Engineer: What is the target?

Analyst: An antibiotic biosynthesis monooxygenase from Cryobacterium, possibly just one domain of it. The site spans helices, loops and a little strand. Every structure and binding outcome here is computed, and none is measured.

Engineer: The target sequence is: MLEYTTFFWSVKVCQIDYAQPISRDLNLFGALVPITAFLDIHVKPESLAEAPDVIHDTLLATRAFDGCLGVDVLVDTEDPTHFVLVEKWISLDHDTAYRTYRAGPGKSSLGTILSGTPVLTKFEIATDI

The starting design, a 63-residue minibinder, is: NEKERERRELERMRREIIAQMDLTMQYMGEVQNPKTLRELMENLMKLMEMLEEVEARLERLAQ

Backbone model:
């Protein structure tokens, strides 16, 4: 174990590409790189009263899903129909597995209260700023 | 020179590994899912192994 680990690291360090992000180097060594996802949604005005319960029930499965580090629900201070779900995932692969689940067997009722198509964006934390 | 460039890149990696360890430990204090907690613990151990190797290579470059 340790002997193979040392060889593996020696080869990877020799292949360091100085123009690449550090998070790419960490992935090559098998470390997980956390992802923050923003799910931007708009709730139908007629569904606003039920939105907290629908979002809460949806997030029960999200918060329990493998690799979920937590979810914050943000409400736009100028538009009460506008929510942003800030989801933290231990890795991009875990985020992808969750999206696959929601596209299939884990489809939720969240879509029934939305006035449009959600917008999903994904980020890594820039630890060198 | 080539050794000085390698040293600077290893020091950058060291800083990034330490930052990721800090972030991992922060999430370990917040996460509720036991399986995810185990994955965070495993990631922390991996990061510690990476740090050990980077520090060993820095020590060899200083010789």

How do they meet?

Analyst: The binder presents two helices and their connecting loop. The first helix lies against target I22, L26 and P34, the loop reaches target A64, and the second helix runs from target D66 to W9.

Engineer: What does Y27L do in the binder's first helix?

Analyst: By the model, the mutant is about as likely to bind, so the parent sequence stays. Tyrosine rests against target P34, L69 and K88, while the smaller leucine keeps only L69. The binder shifts, losing contact with target Y18 but gaining a hydrogen bond from its Q20 to the target's L32 backbone.

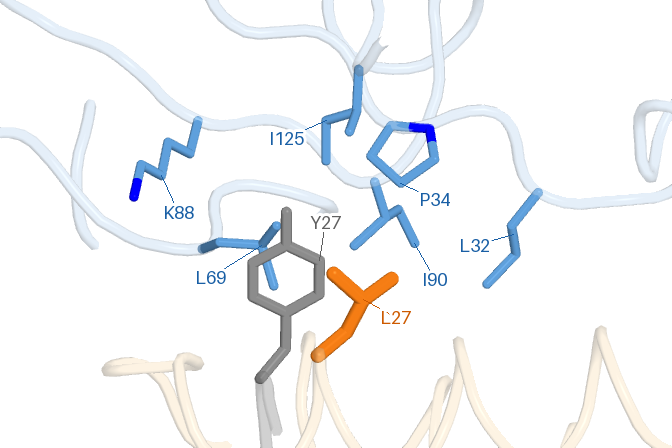
Y27L near target P34, L69 and K88, with the old side chain gray, the new one orange and target residues blue. The close-ups each come from a single predicted structure, whose polar contacts are dashed; the description keeps to bonds found in a majority of the models.

Engineer: And V31T, in the loop?

Analyst: Predicted binding becomes less likely, and the replacement is dropped. Valine only grazes target C68 and L69, which does little to explain why the model cannot place the threonine mutant reliably.

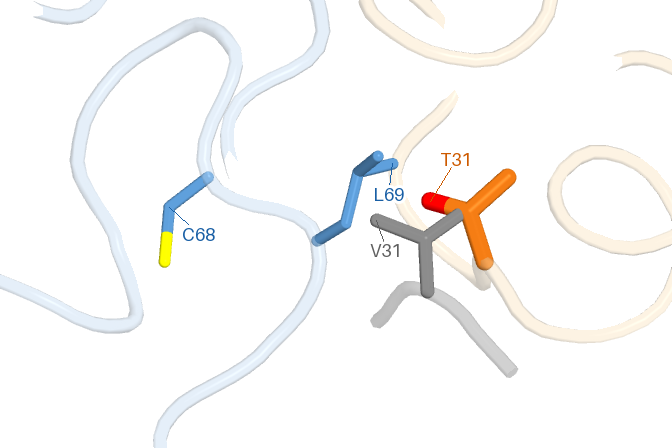
V31T beside target C68 and L69.

Engineer: What about R57K, in the second helix?

Analyst: The modelled chance of binding hardly moves, so arginine stays. It hydrogen-bonds to target S10, which the shorter lysine merely brushes. That bond may be dispensable, or offset by a new salt bridge between binder R12 and target D25.

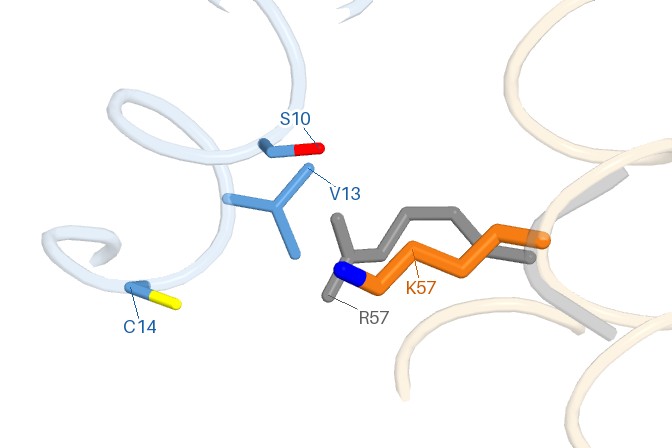
R57K near target S10, V13 and C14.

Engineer: How does N33H fare in the loop?

Analyst: It is less likely to bind, by the model, and is set aside. Asparagine hydrogen-bonds to the backbone of target A64, whereas the histidine mutant has no dependable placement. A ring probably fits there less well than a compact amide.

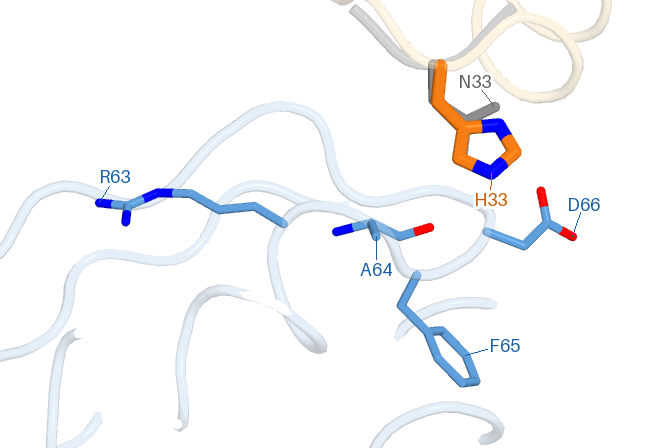
N33H beside target R63, A64, F65 and D66.

Engineer: And L10N, early in the first helix?

Analyst: The model finds it neither more nor less likely to bind, so leucine remains. Leucine skims target V13 and asparagine skims target W9, suggesting a peripheral position that tolerates a polar group.

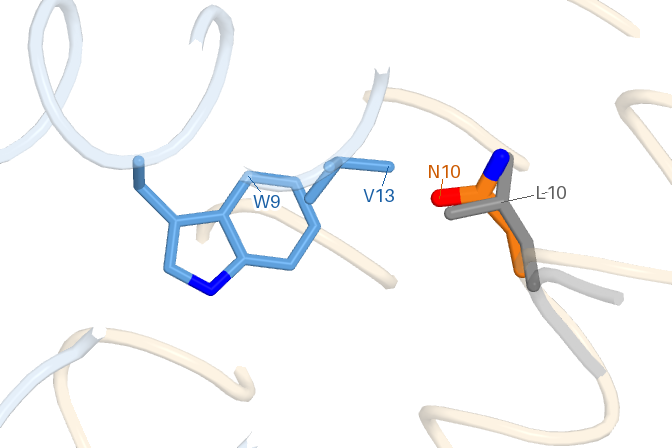
L10N near target W9 and V13.

Engineer: What happens with T24A+Y27L?

Analyst: This mutant is more likely to bind, by the model, and becomes the parent sequence. T24 has no steady target contact, and alanine lightly touches target L32. Leucine 27 keeps the tyrosine's contacts with target P34 and L69, and trades K88 for nonpolar I90. The binder shifts, and its Q20 settles against target A31 and L32, hydrogen-bonding to the L32 backbone. Since Y27L alone is neutral, T24A seems to matter, by itself or in combination, perhaps by making room.

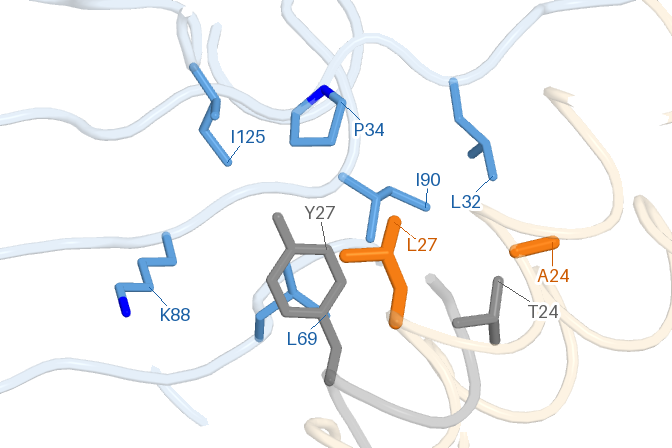
T24A+Y27L near target L32, P34, L69 and I90.

Engineer: Next is Q20R+L23V, both in the first helix.

Analyst: Binding is far less likely in the prediction, so the pair is discarded. The parent's Q20 bonds to the target's L32 backbone, and its L23 lies against target L32 and P34. The mutant cannot be placed with confidence. Arginine adds length and charge while valine shortens the nonpolar reach, and either could be responsible.

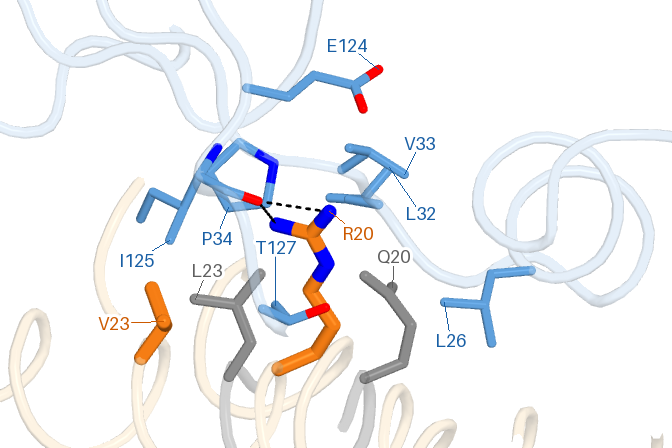
Q20R+L23V near target L26, L32 and P34.

Engineer: What about Q20I alone?

Analyst: The model rates it less likely to bind, and glutamine stays. Isoleucine might seem suited to nonpolar target A31 and L32, but its side chain cannot make glutamine's hydrogen bond to the backbone. That plausibly explains why the mutant's position is uncertain.

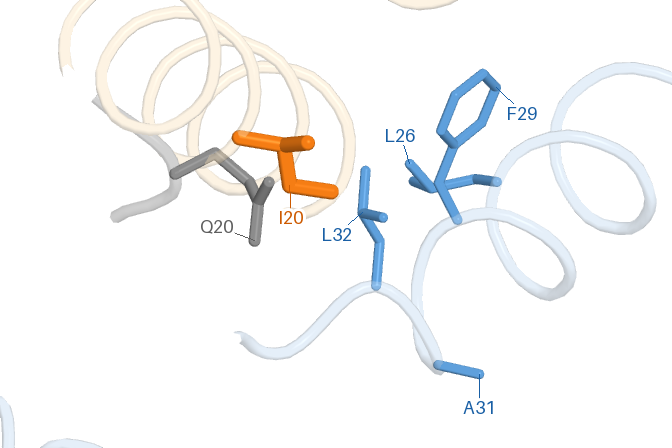
Q20I beside target L26, A31 and L32.

Engineer: And E16V+L47F, one on each helix?

Analyst: Together they make predicted binding less likely, and neither is kept. Valine contacts target L26 just as glutamate does. Leucine 47 sits against target F29, but phenylalanine only brushes target L26 and A31, and binder K46 loses F29 too. Looser packing there may be the cost, though the replacements cannot be separated.

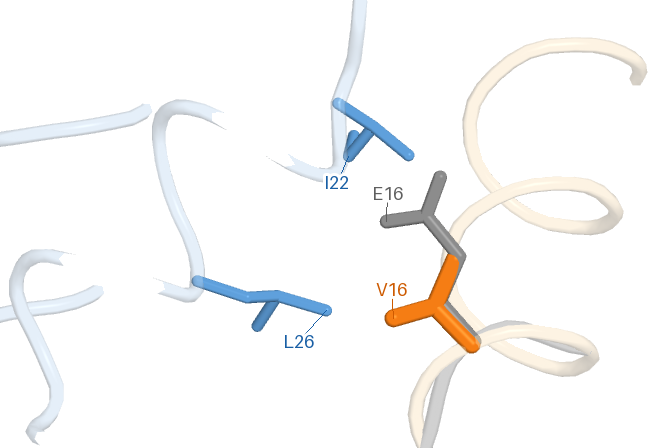
E16V near target I22 and L26, with the old binder laid onto the new pose.

Engineer: How about E16V+E30D?

Analyst: This one is far less likely to bind, by the model, and is also dropped. In the parent sequence, E16 rests on target L26 and E30 grazes target L69, while the mutant has no trustworthy placement. Valine and aspartate both favor helices less than glutamate does, which could matter, but neither is tested alone.

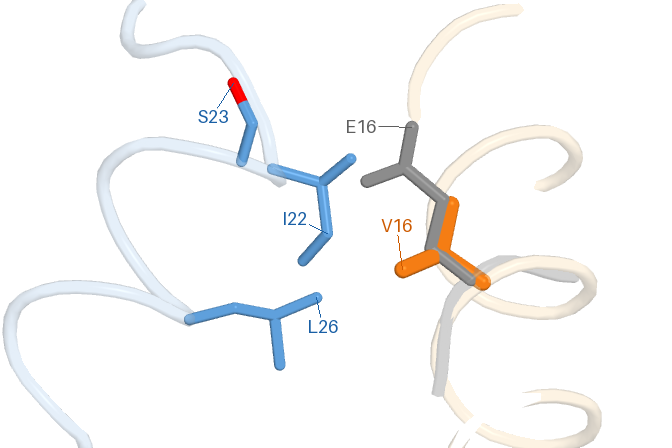
E16V near target I22, S23 and L26, with the mutant laid onto the earlier design's pose.

Engineer: What does L47K do?

Analyst: It leaves the computed likelihood of binding about level, so leucine stays. Leucine's packing against target F29 gives way to lysine's hydrogen bonds with the backbone of target F29 and G30, apparently an even exchange.

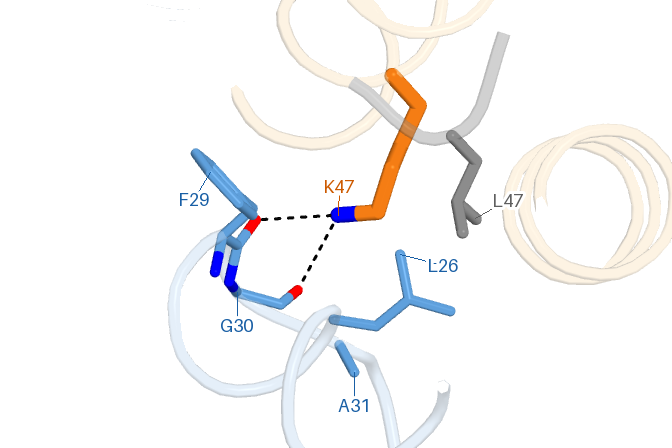
L47K beside target F29 and G30.

Engineer: And R12N+Q20S, in the first helix?

Analyst: The model makes this mutant far less likely to bind, and the parent sequence stands. R12 has no steady target contact, whereas Q20 holds target A31 and L32. No reliable complex emerges. Serine may be too short to bond to the L32 backbone, although R12N could contribute.

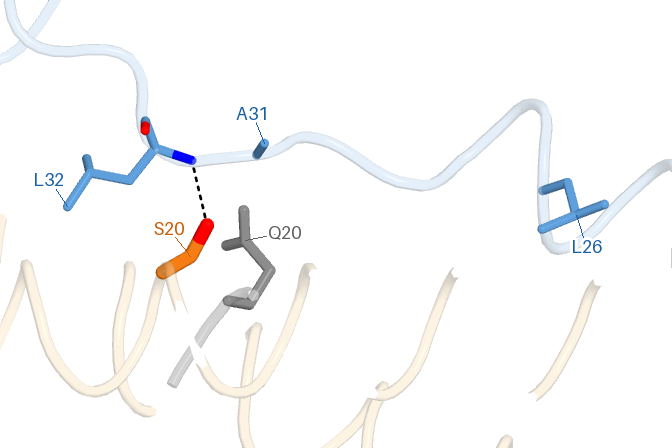
Q20S near target L26, A31 and L32.

Engineer: What about E39I, in the second helix?

Analyst: It is predicted to be more likely to bind, and is carried forward. Glutamate contacts target I90 and hydrogen-bonds to target H94, but its negative charge lies close to target D66. Uncharged isoleucine rests against D66 instead, and binder K35 gains a salt bridge to that aspartate. Relieving the repulsion probably outweighs the lost bond.

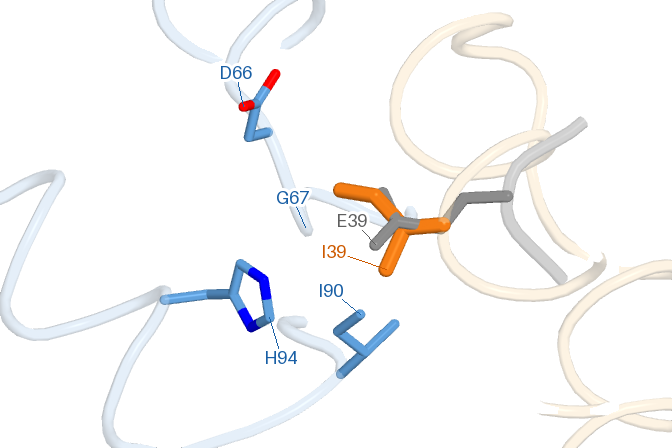
E39I among target D66, I90 and H94.

Engineer: What does V31T do on this parent sequence?

Analyst: Now it is more likely to bind, by the model, and joins the parent sequence. Valine here sits against target L69. Threonine, similar in shape, keeps that contact and adds a hydrogen bond to the L69 backbone. Elsewhere, binder E16 gains a bond to the target's S23 backbone, while the K35 salt bridge disappears. The replacements kept since the earlier V31T mutant may position the loop to use the hydroxyl.

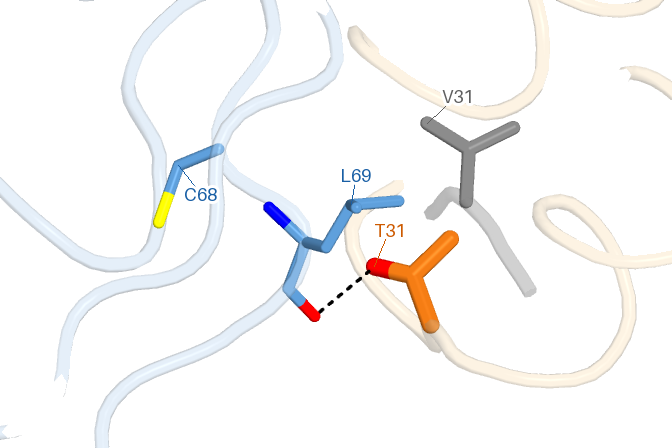
V31T next to target C68 and L69.

Engineer: And L40F, in the second helix?

Analyst: Modelled binding becomes far less likely, so leucine is retained. It nestles against target L32 and I90, and with phenylalanine the model finds no convincing arrangement. The rigid ring is probably too bulky for that space.

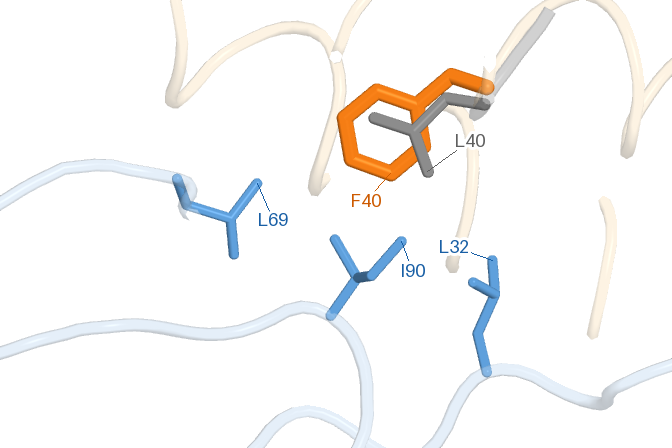
L40F among target L32, L69 and I90, with the mutant laid onto the earlier design's pose.

Engineer: How does L27V fare?

Analyst: By the model it is less likely to bind, and is not kept. Leucine reaches target P34, L69 and I90, but valine reaches only L69. The binder shifts, and its E16 loses target I22 and S23. Valine seems too short for a patch that accepts leucine or tyrosine.

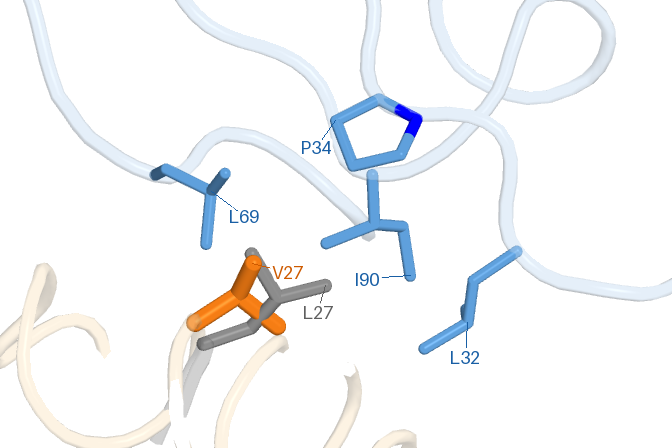
L27V near target P34, L69 and I90.

Engineer: And N43H+L51Y, in the second helix?

Analyst: The mutant is about equally likely to bind in the prediction, so the parent sequence holds. Asparagine skims target F29, G30 and L32, while histidine leans on L32. Neither residue at 51 makes steady target contact. The binder shifts and its L40 loses target L32, perhaps cancelling any gain.

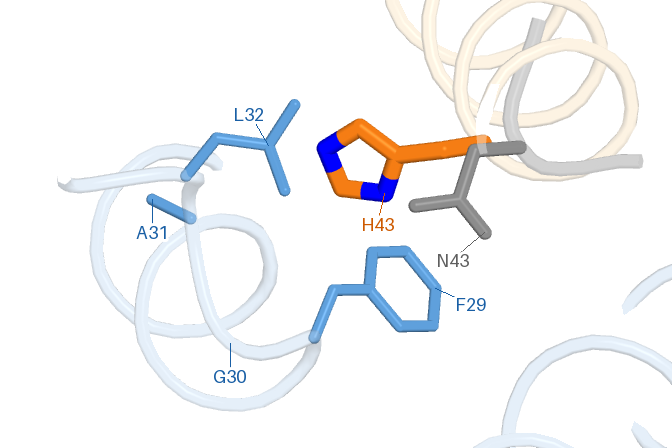
N43H beside target F29, G30, A31 and L32.

Engineer: Which design is best overall?

Analyst: The one carrying T24A+Y27L+V31T+E39I. By the model it is far more likely to bind than the starting design, and its interface is predicted with confidence.

Its sequence is: NEKERERRELERMRREIIAQMDLAMQLMGETQNPKTLRILMENLMKLMEMLEEVEARLERLAQ

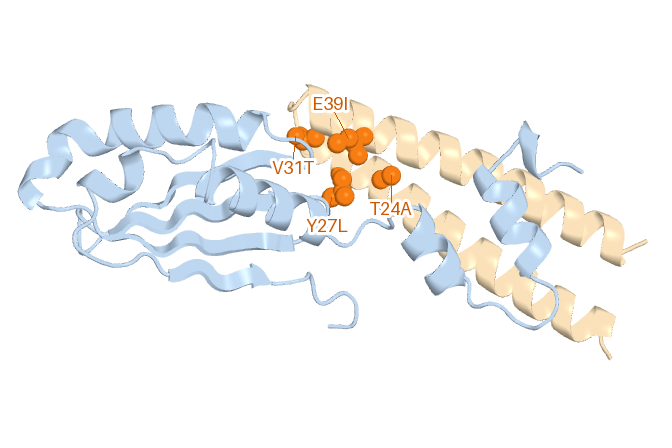
The final complex, with the target pale blue, the binder pale orange and side chains that differ from the start as orange spheres.

Engineer: So what does this target want from a binder?

Analyst: The predictions favor nonpolar side chains of moderate size, namely binder L23, L27 and L40, over the patch formed by target L32, P34, L69 and I90, with a small alanine at 24 alongside L27. Around these, they favor polar groups that reach the target's backbone: binder Q20 to L32, N33 and T36 to the stretch from R63 to C68, and T31 to L69, though threonine helps only once the other kept replacements are present. Binder position 39 does better with uncharged isoleucine beside target D66, while 10 and 57 look more forgiving.

The predictions argue against a negative charge at 39, a bulky ring at 33 or 40, a side chain as short as valine at 27, and giving up glutamine at 20.